The target is an SCP2 domain-containing protein from Thermodesulfobacteriota.

Target sequence: MKDILHTNFINETHVQNIAKKWLDSMGPEGAEGFLLLLLKLMDVVFTLNIWSFRDNIKGFNGRYVFHSKDDSIIASASFKNGKMKVYDRIIDKPNVTITFRDDKALTNYLLSPKPDILGSILRQDVTVNGNLCYLYKFAYMAKRLQLLATGQI

Starting binder: ARRRRRRRRRRRRRRRFARSMLPFFIELLRELQKALKRAEEENEEEARRIKRAIFVAKLIIIVLIDIIFE

The predicted pose of the binder on its target:
């Protein structure tokens, strides 16, 4: 792992493959932890206004539930008054609920070099209930964060 | 009571995950700092990318610490 990161630490695809193998070995516990880590990282970026990221949620209100079918993975996020909040439980009145088939479906999507939410829905890896526009807003913010964190923009 | 017990177990799982991940990112940060010293003399573009990676690694470490002590 260290040698791979040394020679290819800028190579997003290689790092993603290693991370996928690591998370797969931890099962649903690893998938949930990774999802919450990513959400909390996004929250820190908003809170400190890194890369002017607060501009993405100015005037935006949204409530999101992410979970697996068997509830082995649960996370929620809310956006209100220019602030993000992350929860380790299902929150009420979500604008959109994203249900992953299982932990593998979640890690495959999150670690994909080209995340394809429509393809995931068609493959039945992901079920979306509610307003799909909220999902696209979140996906846009997540993609921008990924590009900024890897120095691609 | 059932709900509180489920939340406590979930919180323990998150802490266990964060504790397992923290040493990896600390070591990654050390390796990135070594790589930066080598790159600063030879390749400005590589040095900039390594600096960005160091910044992100520090944010991840902060989040992992927050999860552990939550």

All structures and outcomes here come from computed predictions, and no affinity has been measured.

## Step 1: positions 38 and 67

Arg38Ile with Ile67Glu is predicted to bind more tightly than the starting design. Ile38 reaches the target's Lys2, where arginine had no steady partner. Glu67 still rests against the target's Lys40 and adds a salt bridge. The pose also shifts, so neither mutation can take sole credit. This variant becomes the running best.

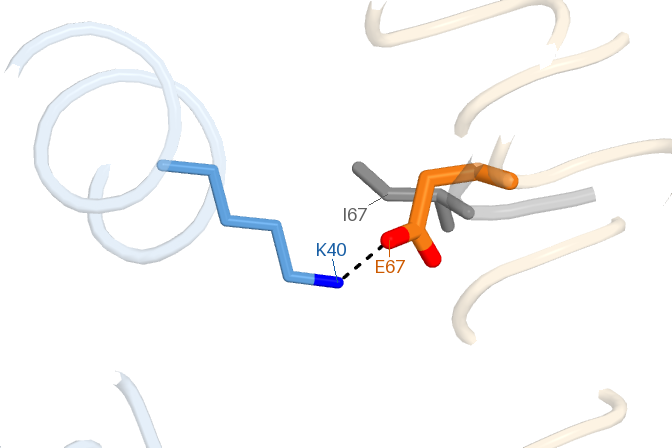
Ile67Glu beside target Lys40, with the old side chain gray, the new one orange and target residues blue. Throughout, dashed lines are the polar contacts of just the one model drawn; the description keeps to bonds found in a majority of the models.

## Step 2: positions 42 and 52

The Glu42Asp, Arg52Asp variant, set against the running best, is a far weaker predicted binder, with no reliable placement. Glu42 lay against the target's Lys2, and Arg52 hydrogen-bonded to the backbone of target Leu148 and Ile153. Aspartate cannot donate such bonds, which may contribute. Both mutations are dropped.

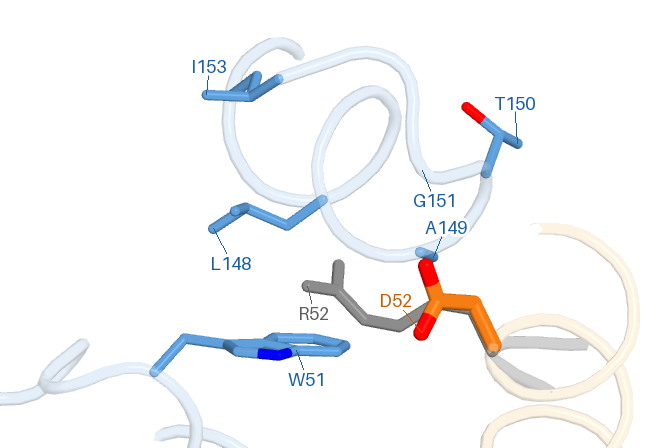
Arg52Asp with target Leu148, Gly151 and Ile153.

## Step 3: positions 52 and 59

Predicted binding after Arg52His and Leu59Tyr is sharply reduced, and the complex cannot be modelled with confidence. Histidine may miss arginine's backbone bonds, or tyrosine may crowd the space Leu59 filled against target Leu41 and Ile50. Neither is kept.

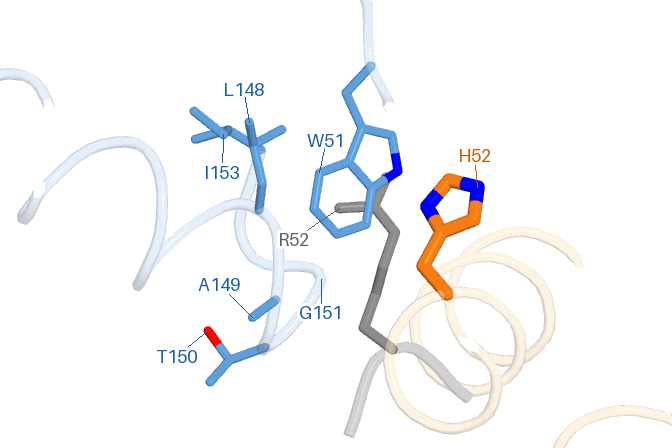
Arg52His near target Leu148, Gly151 and Ile153.

## Step 4: positions 55, 59 and 64

The modelled grip of the Phe55Ile, Leu59Trp, Leu64Ala variant loosens greatly, leaving no dependable pose. The original side chains covered a hydrophobic stretch of the target: Ile50 and Trp51, Leu41, and Leu37. Shrinking two while enlarging the third plausibly spoils that fit, and the set is discarded.

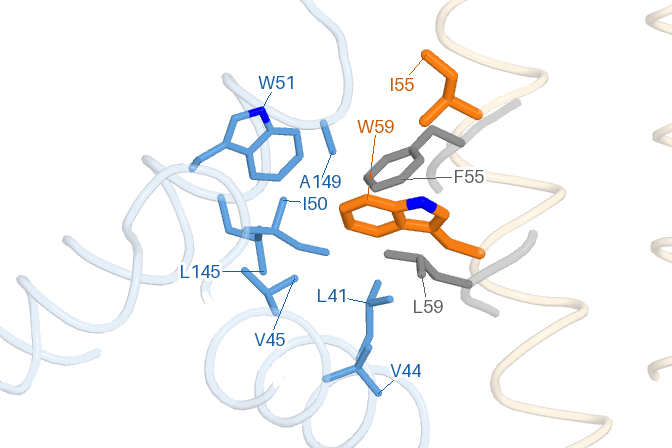
Leu59Trp and Phe55Ile among target Leu41, Val44, Ile50 and Trp51.

## Step 5: position 59

Leu59Met is predicted to disfavor binding. Leucine sat firmly on target Leu41 and Ile50, whereas methionine only grazes these and the nearby Val44 and Val45. Hydrophobicity alone seems insufficient here, and leucine's compact, branched shape probably matters. Leu59 stays.

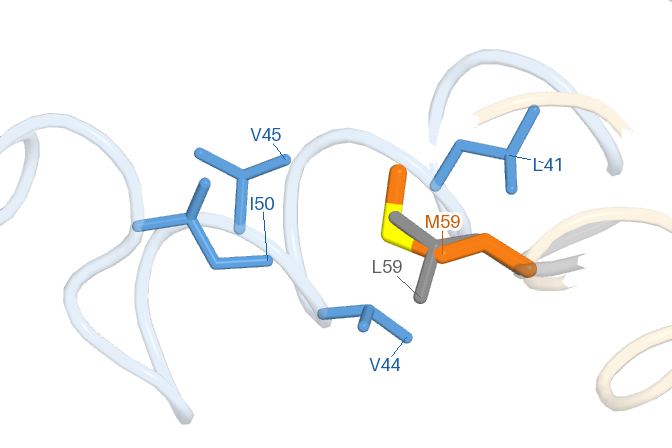
Leu59Met facing target Leu41, Val44, Val45 and Ile50.

## Step 6: position 53

The binder receives Ala53Met, and the computed outcome is an improvement. Like alanine, methionine only brushes target Ala149, now along with Thr150, so its own contacts explain little. Elsewhere, binder Phe24 and Phe25 gain target Ala19 and Leu37, respectively, while Leu59 loses target Ile50. Met53 is carried forward.

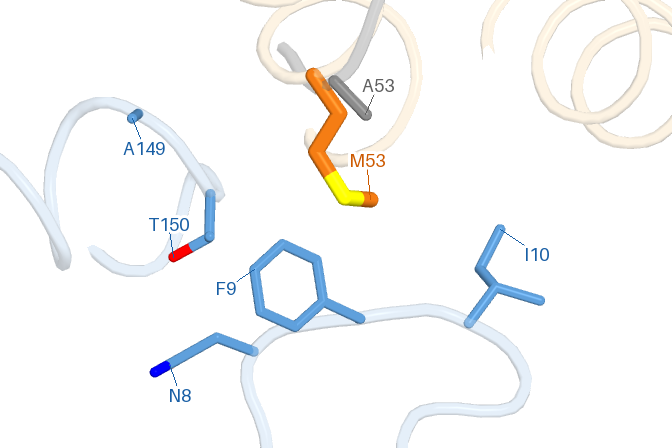
Ala53Met with target Ile10, Ala149 and Thr150.

## Step 7: positions 17, 21 and 25

Phe17Leu, Met21Ile and Phe25Gln together are flagged as probably far looser than the running best. Phe17 spread across target Leu23, Met26, Gly30, Gly33, Phe34 and Leu37, but leucine retains only Met26. Ile21 loses target Met26, Gln25 loses target Leu37, and the pose shifts. Stripping so much nonpolar contact is the likely cause, and none is retained.

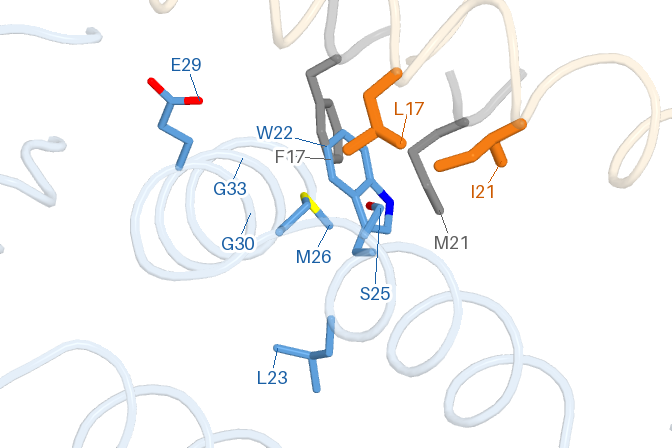
Phe17Leu and Met21Ile near target Trp22, Leu23, Met26 and Gly33.

## Step 8: positions 14, 60 and 63

The Arg14Leu, Ile60Met, Val63Ile variant is a stronger predicted binder than the running best. Leu14 gives up a salt bridge to target Asp88, but meets target Leu36 and removes a positive charge from beside target Lys40. Met60 keeps target Leu37 and Leu41, while the larger Ile63 extends to target Leu41 and Val44. Fuller packing and less repulsion may both help. All three join the running best.

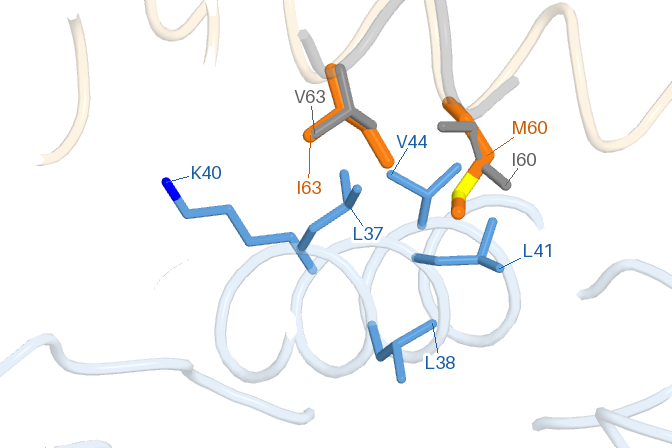
Val63Ile and Ile60Met against target Leu37, Lys40, Leu41 and Val44.

## Step 9: positions 24 and 46

Binding after Phe24Leu and Glu46Leu is essentially unchanged in the prediction. Leu24 trades faint contact with target Val15 and Ala19 for packing on Trp22, and Leu46 moves from target Leu5 to Ile4 and Asn8. Exchanging partners brings no evident gain, so the running best stands.

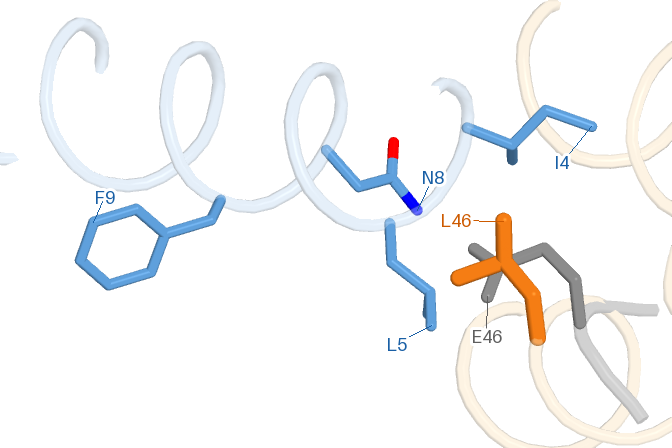
Glu46Leu beside target Ile4, Leu5 and Asn8.

## Step 10: positions 2 and 46

The computed grip of the Arg2Pro, Glu46Leu variant neither tightens nor loosens. Binder position 2 has no lasting target contact with either residue, and Leu46 again leaves target Leu5 for Ile4. The pair is set aside.

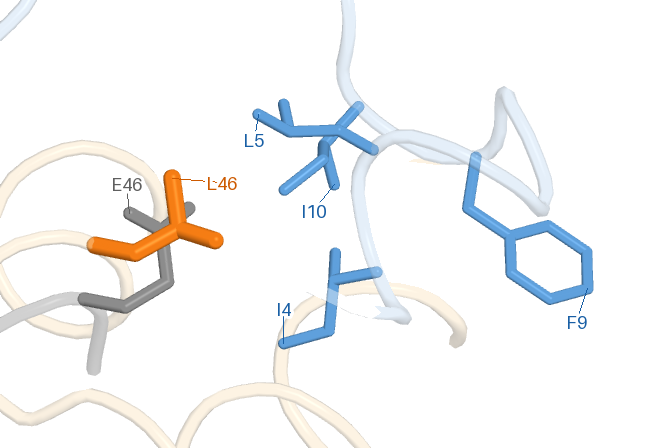
Glu46Leu near target Ile4, Leu5 and Phe9.

## Step 11: positions 20, 52 and 56

Ser20Arg, Arg52Asn and Val56Ile together have a neutral predicted influence on binding. Arg20 hydrogen-bonds to target Ser25 and leans on Met26, and Ile56 adds target Trp51. Asn52 has fewer partners than arginine but preserves the bond to the backbone of target Leu148. Arginine is thus replaceable in this company, perhaps because that bond survives. The running best is unchanged.

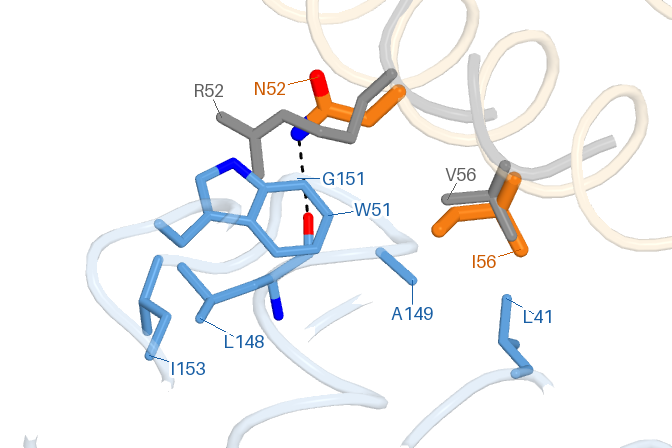
Arg52Asn and Val56Ile with target Leu41, Trp51, Leu148 and Ala149.

## Step 12: positions 17, 24 and 49

The binder takes Phe17Val, Phe24Tyr and Arg49Glu, and the predicted outcome is a decline. Val17 picks up target Trp22 but loses Leu23, Gly30, Phe34 and Leu37. Tyr24 settles on target Ile18 and Trp22, and Glu49 keeps arginine's contact with target Gly151. As in step 7, losing the broad ring at 17 is a plausible cause, though not an isolated one. None is kept.

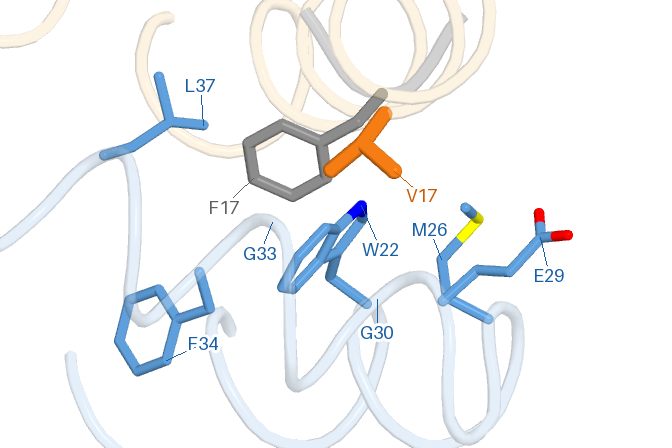
Phe17Val over target Trp22, Met26, Gly33 and Phe34.

## Step 13: positions 42 and 55

Glu42Tyr with Phe55His is flagged as probably much looser than the running best. Binder position 42 had little contact to lose. Phe55, however, lay on target Ile50 and Trp51, and the smaller, more polar histidine scarcely reaches Ile50. That loss is the likelier explanation, and both mutations are dropped.

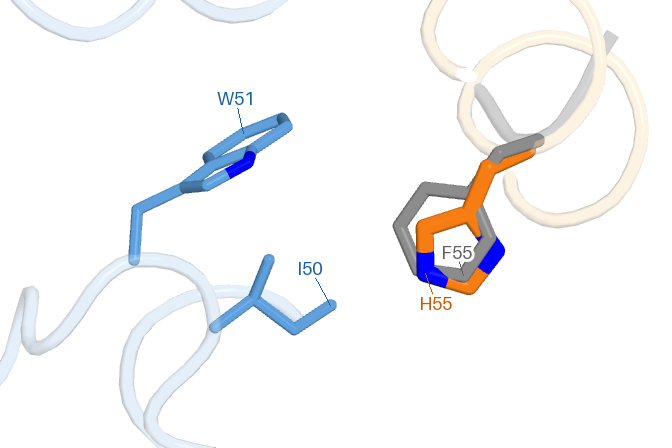
Phe55His beside target Ile50 and Trp51.

## Step 14: positions 41, 63 and 67

The Glu41Met, Ile63Thr, Glu67Ile variant is expected to be a far weaker binder than the running best. Binder position 41 has no steady contact either way. The smaller, polar Thr63 loses target Leu41 and Val44, while Ile67 touches target Lys40 without the salt bridge. Either loss could matter, and the variant is discarded.

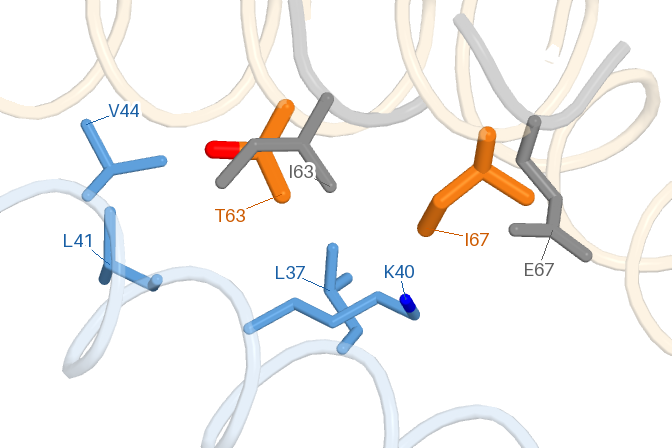
Ile63Thr and Glu67Ile facing target Leu37, Lys40, Leu41 and Val44.

## Step 15: position 46

Predicted binding after Glu46Met is about the same. Methionine keeps target Leu5 and adds Ile10, yet, as with leucine, a nonpolar residue here shows no clear benefit. Glu46 stays.

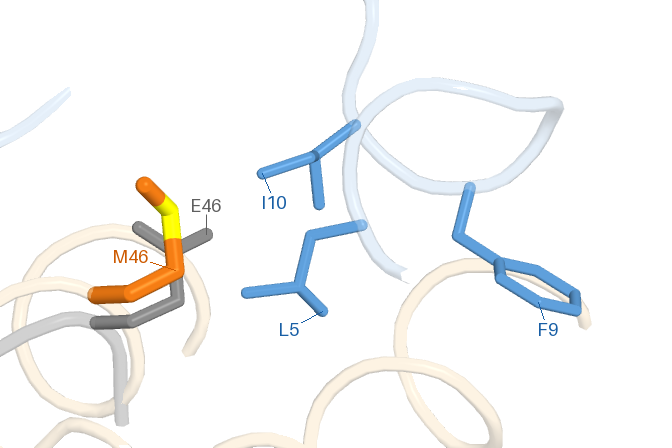
Glu46Met with target Leu5, Phe9 and Ile10.

## Step 16: positions 21, 56 and 67

The modelled grip of the Met21Phe, Val56Ile, Glu67Ile variant tightens. Met21 only skimmed target Trp22 and Leu23, whereas phenylalanine packs against both and against Met26, Phe34 and Leu37. Ile56 exchanges target Leu41 for Trp51, and Ile67 again forgoes the salt bridge to target Lys40. The new ring is the likeliest contributor, although it is not tested alone. The salt bridge appears dispensable here, which casts more suspicion on Thr63 in step 14. All three are kept.

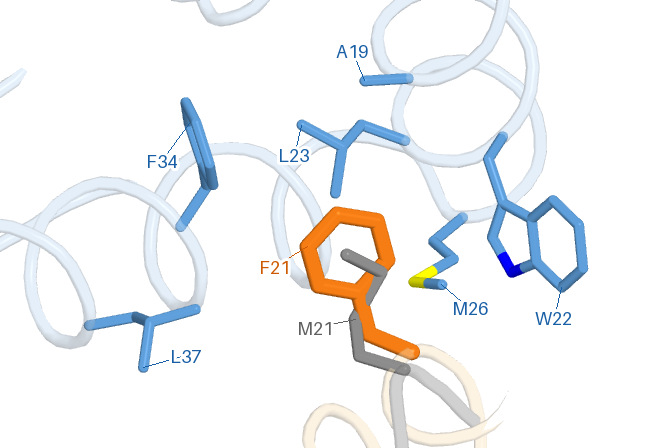
Met21Phe among target Trp22, Leu23, Met26, Phe34 and Leu37.

## The resulting design

The step 16 variant is the overall best, with a confidently modelled interface and far better predicted binding than the start. It carries Arg14Leu, Met21Phe, Arg38Ile, Ala53Met, Val56Ile, Ile60Met and Val63Ile, with position 67 back at isoleucine.

Final binder: ARRRRRRRRRRRRLRRFARSFLPFFIELLRELQKALKIAEEENEEEARRIKRMIFIAKLMIIILIDIIFE

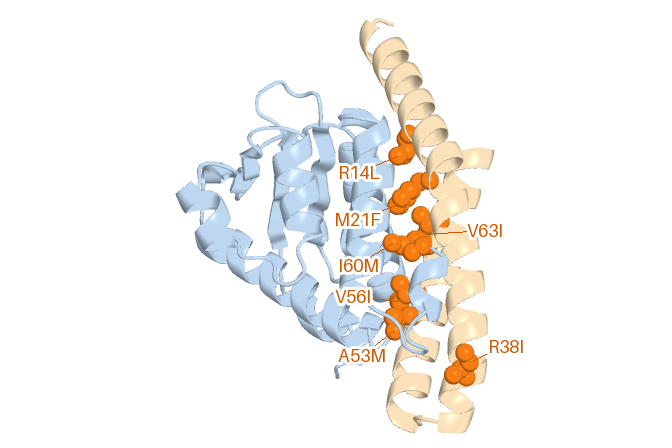
The final complex, with the target pale blue, the binder pale orange and side chains that differ from the start as orange spheres.

## What this target wants

The predictions favor well-fitted hydrophobic side chains on both binder helices, though most evidence comes from combined mutations. On the first helix, they favor phenylalanine at 17 and 21, covering the target surface from Trp22 to Leu37, and leucine at 14 against target Leu36. On the second, they favor Phe55 by target Ile50, Ile56 by target Trp51, and Leu59, Met60, Ile63 and Leu64 along the patch formed by target Leu37, Leu41 and Val44. Methionine is favored over alanine at 53, where it ends up against target Ile10.

Polar contacts border this core. Binder Arg10, Arg13 and Arg16 pair with target Glu32 and Glu29, though they are never varied. Position 52 appears to suit a donor that reaches the backbone of target Leu148, such as arginine or asparagine. Position 46 tolerates glutamate, leucine or methionine, and both glutamate and isoleucine at 67 occur in improved designs.

The predictions argue against methionine at 59. Less directly, they disfavor aromatic rings at 59, smaller residues at 17 or 55, threonine at 63, and aspartate or histidine at 52.